# Substitutions in a minibinder against a YolD-like protein

The binder covers a largely hydrophobic face of the N-terminal helix of a YolD-like protein from Streptococcus, together with a short C-terminal helix and the neighboring strands. It is an 83-residue minibinder with three helices and two strands.

Target sequence: MKKIFSDLLLLLKHYLNGSEQKHSTEKNTVNPDILTTINQALTSKSAVHVIYGSKNFTGHILRLDKDKSQLFLENFKGSITMIIDLQEIKRISILPPSLQRIVET

Starting design: SKEDRRLAKEYASEVKRLVRKKGGPGAKRLLKMIDKAEELDLEEREPQRVKFAEGNEQEVASVGKAFTKTAWSMKVQIENALQ

Folding the sequences together gives this model.
Amino acid sequence: MKKIFSDLLLLLKHYLNGSEQKHSTEKNTVNPDILTTINQALTSKSAVHVIYGSKNFTGHILRLDKDKSQLFLENFKGSITMIIDLQEIKRISILPPSLQRIVET
Amino acid sequence: SKEDRRLAKEYASEVKRLVRKKGGPGAKRLLKMIDKAEELDLEEREPQRVKFAEGNEQEVASVGKAFTKTAWSMKVQIENALQ
């Protein structure tokens, strides 16, 4: 069962990559909308979905290190801590409350 | 739950709409795989539980949550690509 979901996500990544050329820049300035979303998620204690490079991560924000420009996250179980450079973030989305309730329970 | 089923259907529908809008190589294959994943999710949610094992109900619910999360993630990724 889990294999069909991972196959689906892999197929999606190939589909999206097949329709676009390689990304032009290695280091980008941080999009102000990303910082706004991080602050909103911290305030509401909401889970987030982060797209960075060609990867993604879903979980809770532990903290934002402004000095190092790094976002610290953990998965819902708390078993994985992820550190993502803000410059690598393409998009961050707050999970809708109804989806967050489903995923956490 | 009924809410989880509704969200799964909504997100899967939106993902398919976005894939049809974007088009391109691999769109048809992706649509077929989404339909297959959605069909298996519905099949797993049917009341076919064996009362001998409590884990069957938990696994069915866990599969539903996994599909809903997967569909939402696909929606967000496609939306990002369309920007």

All structures and binding outcomes here are computational predictions, not measurements. Each step modifies the reference, meaning the best design so far. Substitutions always name binder residues.

## Step 1: K69M

In binder helix 3, K69 rests against target V103. It seems that K69M, placed in the starting design, favors predicted binding, and it becomes the reference. Methionine reaches target L99 and I102 as well as V103, and a flexible, uncharged chain probably suits this hydrophobic cluster better than lysine.

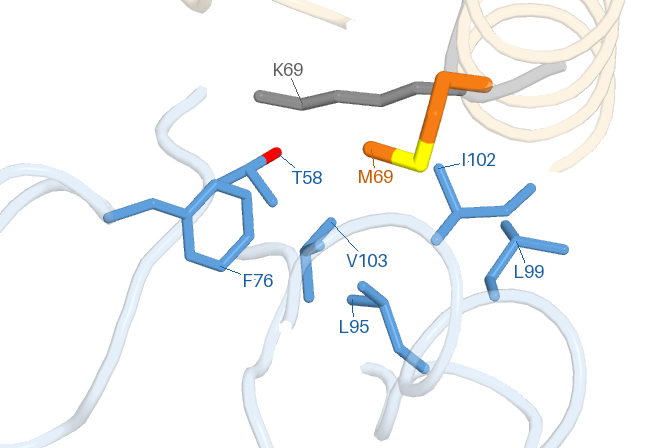
K69M beside target L99, I102 and V103, with the old side chain gray, the new one orange and target residues blue. Throughout, dashed lines are the polar contacts of just the one model drawn; some don't hold up in repeat predictions, and the text doesn't count them.

## Step 2: R49L, F52M, G55R and K65H

In binder strand 1, R49 lies near the like-charged target K77 and F52 grazes target N56. Loop residue G55 brushes target I80, and K65 in helix 3 meets target I102. The variant probably binds worse in the model and is dropped. Its placement is too uncertain for contacts to explain why.

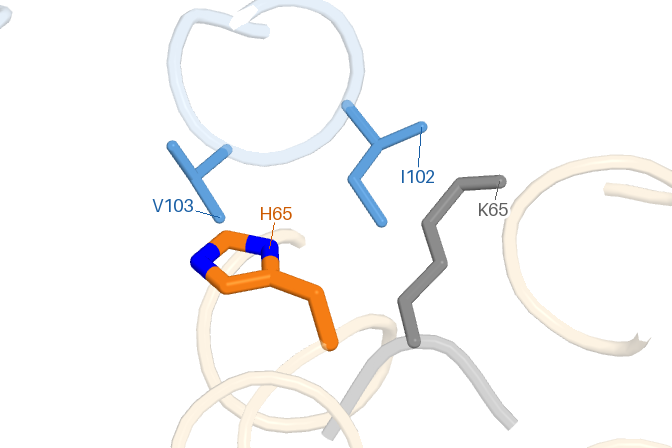
K65H with target I102 and V103.

## Step 3: V76E

V76, in binder helix 3, leans on target H49. We would expect V76E to bind more strongly than the reference, which it replaces. Glutamate forms a salt bridge with target R91 and a hydrogen bond to target S93, suggesting that this polar strand surface rewards an acidic partner.

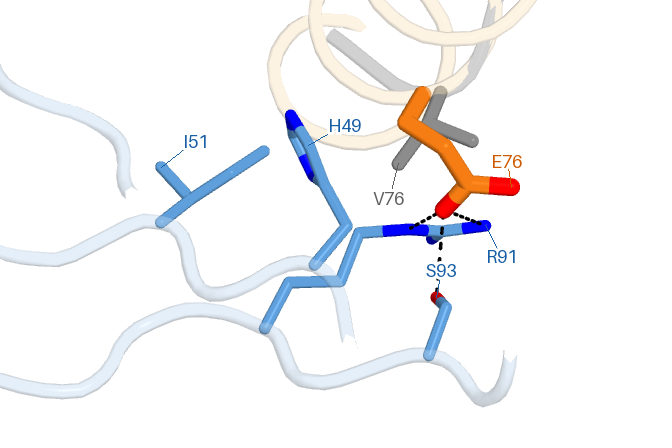
V76E with target H49, R91 and S93.

## Step 4: Q48M and E79D

Q48, in binder strand 1, touches target M1 and hydrogen-bonds to the target backbone at K2, while E79 in helix 3 pairs with target R91. Predicted binding with Q48M and E79D worsens, so neither is kept. Aspartate retains the salt bridge, and methionine contacts target K2 and F5 without the hydrogen bond. Losing that bond may matter, as may binder M33 leaving target I4.

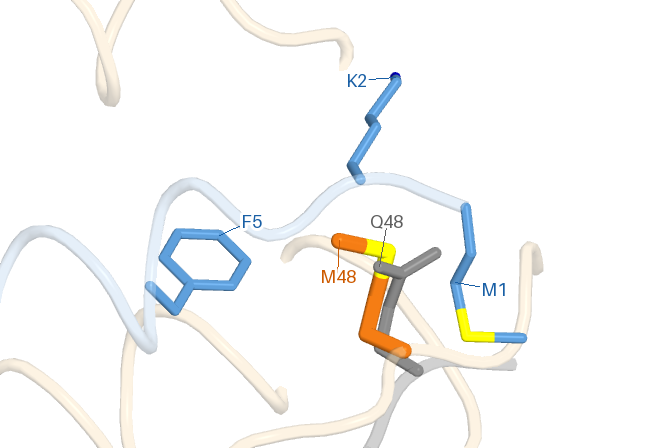
Q48M with target M1, K2 and F5.

## Step 5: Q58F and I78K

Q58, in binder strand 2, sits against target F76 and V103, and I78 in helix 3 against target L12. In silico, affinity falls far below that of the reference, which stands. No reliable pose emerges. A charge beside the target's leucine is a plausible cost, though the bulkier phenylalanine could also contribute.

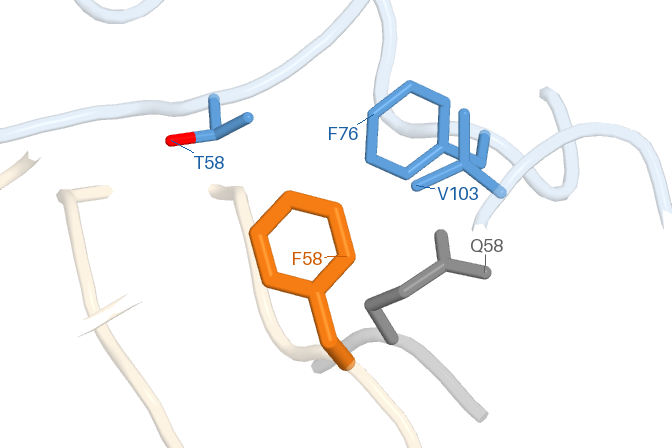
Q58F, laid onto the reference pose, with target T58, F76 and V103.

## Step 6: N56Q

Binder N56, in strand 2, touches target F57 and hydrogen-bonds to the target backbone at T58. N56Q seems inconsequential for predicted binding and is not adopted. The longer amide keeps both interactions and also packs against T58. Losses elsewhere, including the hydrogen bond from binder S73 to target H49, may offset that gain.

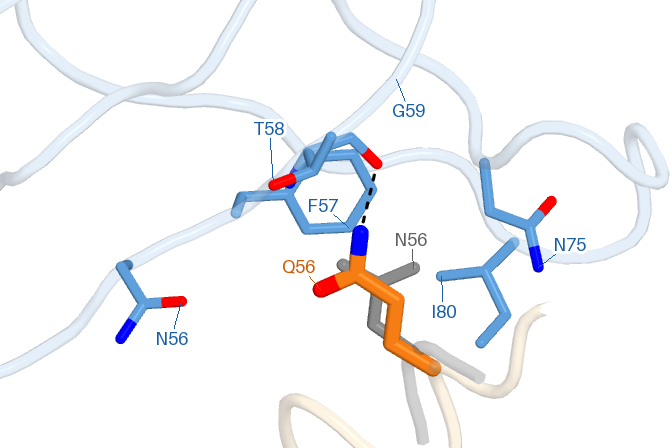
N56Q with target F57 and T58.

## Step 7: Y11R, A37D, V50T and E76D

Y11 in binder helix 1 contacts target L99, and A37 in helix 2 contacts target I4. V50 in strand 1 has no steady partner, while E76 engages target R91 and S93. The variant probably binds far worse, as modelled, and is discarded. Without a dependable pose the cause stays open, but charges facing hydrophobic residues and a shortened acid are both candidates.

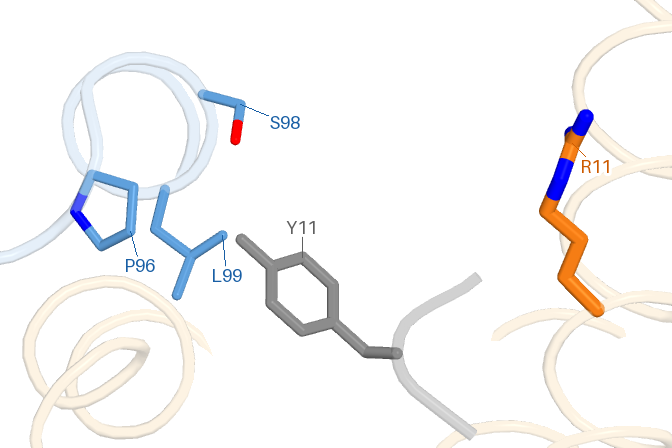
Y11R, laid onto the reference pose, with target P96, S98 and L99.

## Step 8: A27I and V50A

A27, in binder helix 2, lies against target Y15, and V50 again lacks a steady target contact. We would expect much weaker binding from this pair, so the reference remains. The complex cannot be placed with confidence. Isoleucine may crowd the tyrosine, or trimming the valine may loosen the binder's own fold.

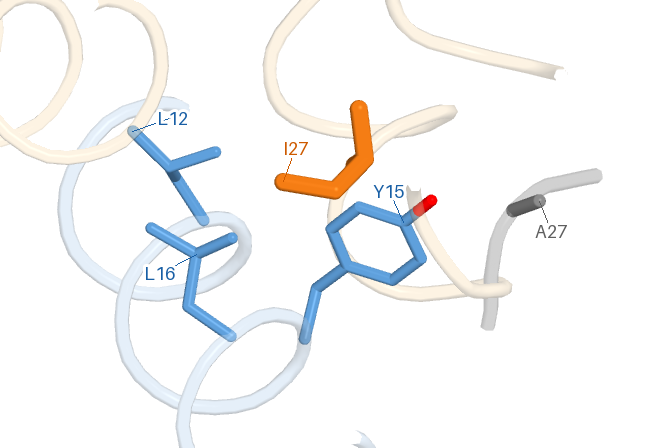
A27I, laid onto the reference pose, with target L12, Y15 and L16.

## Step 9: T68L and W72M

In binder helix 3, T68 touches target L99 and I102, and W72 spans target H49, L95, P96 and L99. Predicted binding with T68L and W72M worsens sharply, and both are dropped. Leucine keeps only I102 and methionine only L95. The binder's strands also shift, with its N56 losing the backbone hydrogen bond. Methionine probably cannot replace the broad indole surface, although the pair is not separated.

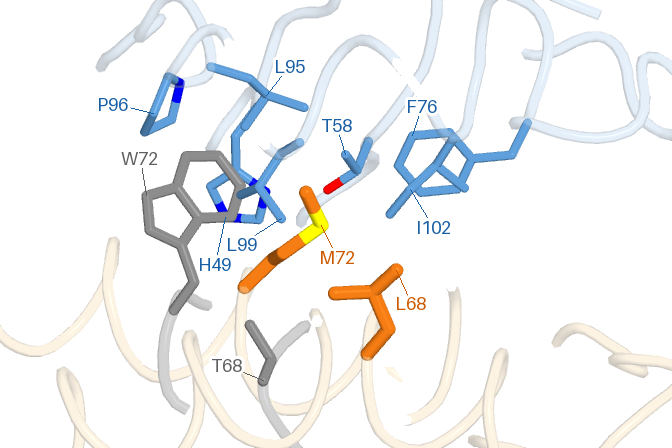
W72M and T68L with target H49, L95, P96, L99 and I102.

## Step 10: K65Q and F67L

Also in binder helix 3, K65 meets target I102 and F67 meets target F5. In silico, affinity improves, and this variant becomes the reference. Both positions keep their partners, while binder N56 and W72 gain contact with target T58. Removing a charge or reducing bulk may let the binder settle more closely, but the contacts do not single out either.

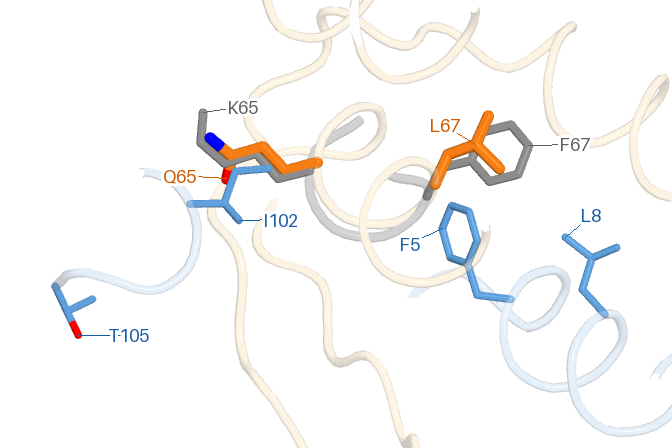
F67L and K65Q with target F5, L8 and I102.

## Step 11: N56Q

In this reference, binder N56 packs against both target F57 and T58, besides making its backbone hydrogen bond. Here N56Q appears unfavorable to predicted binding and is set aside. Glutamine keeps the bond and F57, but loses the T58 packing that it added in step 6, which may explain the different outcome. As before, binder F52 leaves target T58 and binder S73 loses its bond to target H49.

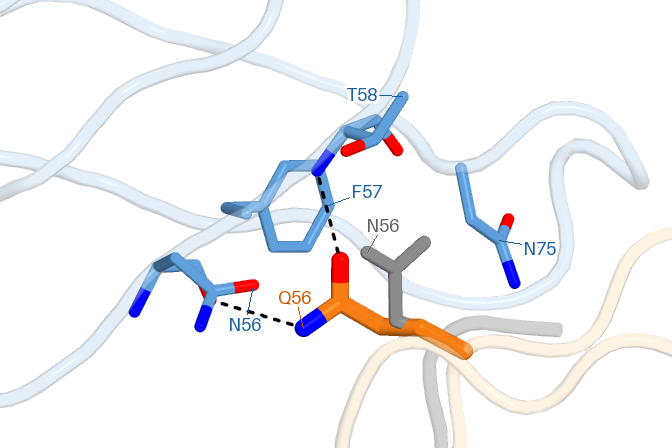
N56Q with target N56, F57 and T58.

## Step 12: E3R, V63P, S73I and N80Y

E3, in binder helix 1, has no steady partner. In helix 3, V63 touches target K2 and F5, S73 hydrogen-bonds to target H49, and N80 contacts target I51 and R91. The modelled variant probably binds better, and all four substitutions carry forward.

Isoleucine now packs against H49, and tyrosine adds target K90 to the asparagine's partners. Proline only grazes F5, and arginine lies against target R101 despite their like charges. Fuller coverage of the target's strands may account for the gain, but no substitution is tested alone.

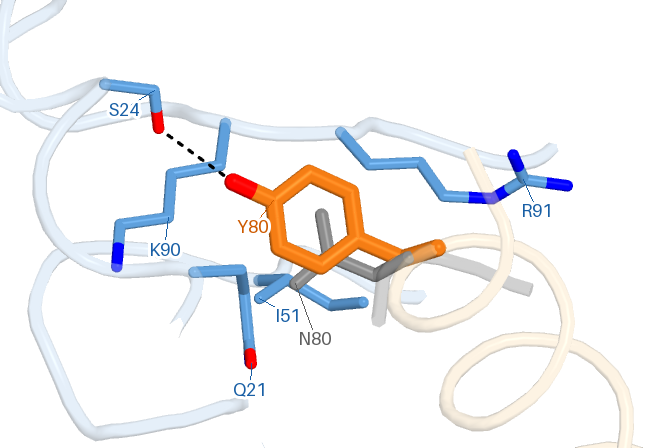
N80Y with target I51, K90 and R91.

## Step 13: R3L, K22Y, E46L and F52L

In binder helix 1, R3 adjoins target R101, while K22 lies along target Y15 and L16 and hydrogen-bonds to target S19. Loop residue E46 pairs with target K2, and F52 in strand 1 touches target L9. Binding is expected to be far weaker than that of the reference, which is retained.

Binder L3 has no steady contact, Y22 and L46 only skim the target, and L52 moves to target T58 and F76. The lost salt bridge and hydrogen bond plausibly contribute.

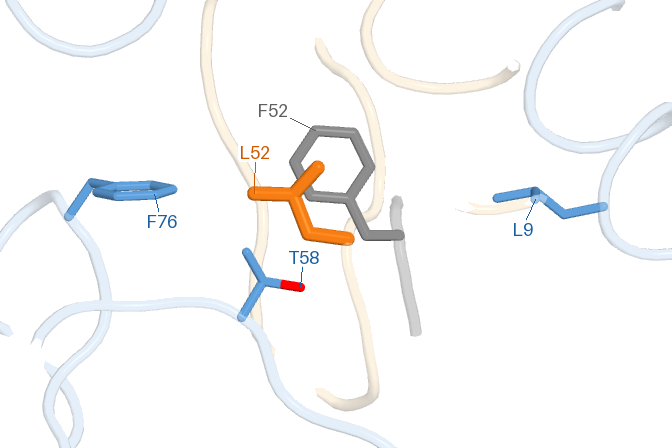
F52L with target L9, T58 and F76.

## Step 14: G26F, A66W, T70I and W72I

Binder loop residue G26 brushes target Y15. In helix 3, A66 touches target F5, T70 touches target L8 and L9, and W72 covers target H49, S93 through P96, and L99. Predicted binding deteriorates greatly, and the set is rejected. No trustworthy pose results, but large rings in place of small residues may clash, and the tryptophan's broad surface is again removed.

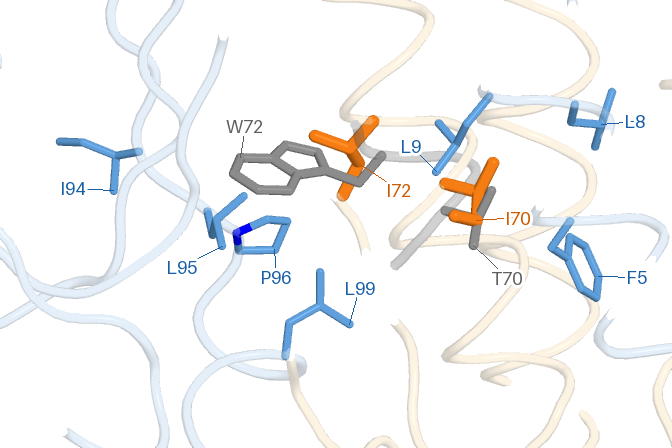
W72I and T70I with target L8, L9, L95, P96 and L99.

## Step 15: Q48I and E59P

Q48, in binder strand 1, now rests on target F5, and E59 in strand 2 has no steady contact. In silico, affinity declines, so the reference stays. Isoleucine keeps F5, proline grazes target K77, and binder L7 leaves target L99. These small changes explain little, though proline, lacking a backbone NH, may disturb the strand.

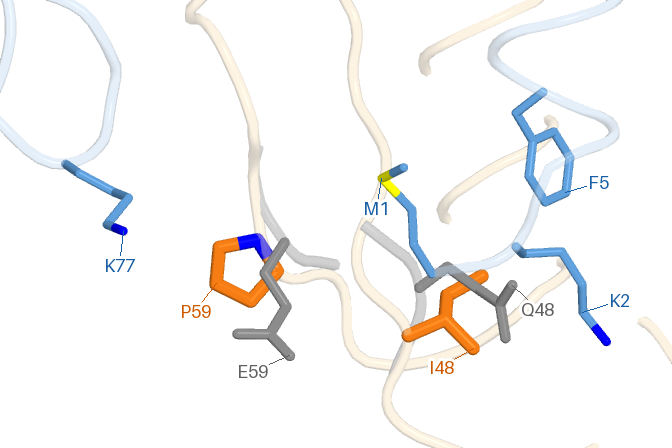
Q48I and E59P with target F5 and K77.

## Step 16: Q48V, L67F, E76V and Y80N

Binder Q48 and L67 both contact target F5. Binder E76 bonds to target R91 and S93, and Y80 covers target I51, K90 and R91. This set, which restores three starting residues, seems strongly unfavorable to predicted binding and is not kept.

Positions 48 and 67 still reach F5, but V76 cannot make the polar bonds and N80 loses K90. Step 3 suggests that removing the glutamate explains at least part of the decline.

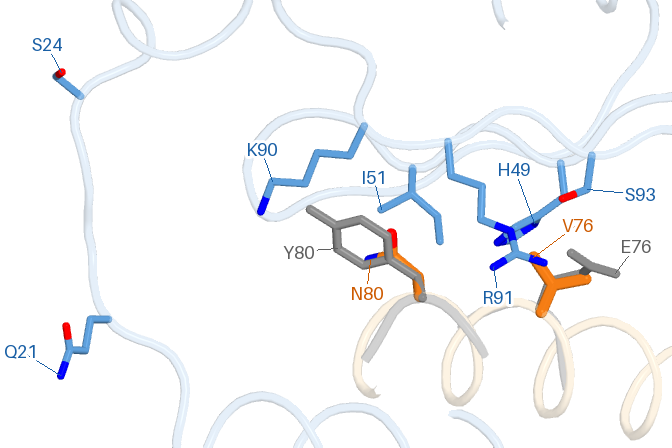
Y80N and E76V with target H49, I51, K90, R91 and S93.

## The resulting design

The best design is that of step 12, carrying E3R, V63P, K65Q, F67L, K69M, S73I, V76E and N80Y. It is predicted to bind far better than the starting design, with a confidently modelled interface.

Final design: SKRDRRLAKEYASEVKRLVRKKGGPGAKRLLKMIDKAEELDLEEREPQRVKFAEGNEQEVASPGQALTMTAWIMKEQIEYALQ

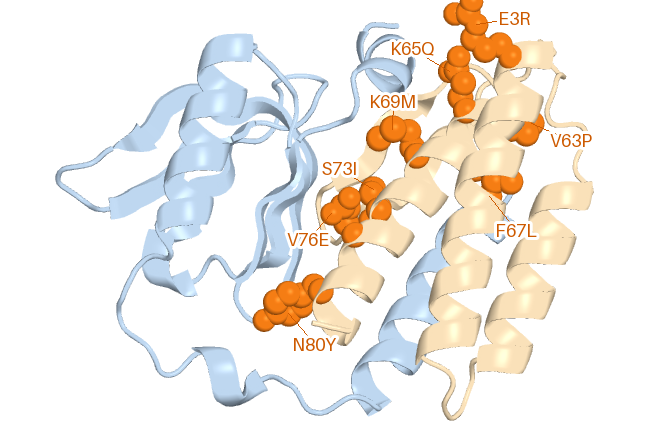
The whole final complex, with the target pale blue, the binder pale orange and side chains that differ from the start as orange spheres.

## What the target asks of a binder

The predictions favor hydrophobic coverage of the target's helices, with binder helix 3 carrying much of the interface. Binder L30, M33, L67, M74 and I78 cover the target's N-terminal helix, while methionine at 69 suits its C-terminal one. On the target's strands, they favor glutamate at 76 facing R91 and S93. Positions 69 and 76 have the clearest support, since each improves predicted binding alone.

Evidence from combined substitutions is less direct. It favors a broad aromatic at binder position 72, nonpolar bulk at 73, tyrosine at 80, and retention of the polar partners K22 and E46. It argues against charges at binder positions 11, 37 and 78, bulk at 26, 27 and 66, and proline in strand 2. Lengthening binder N56 to glutamine brings no predicted benefit in either background.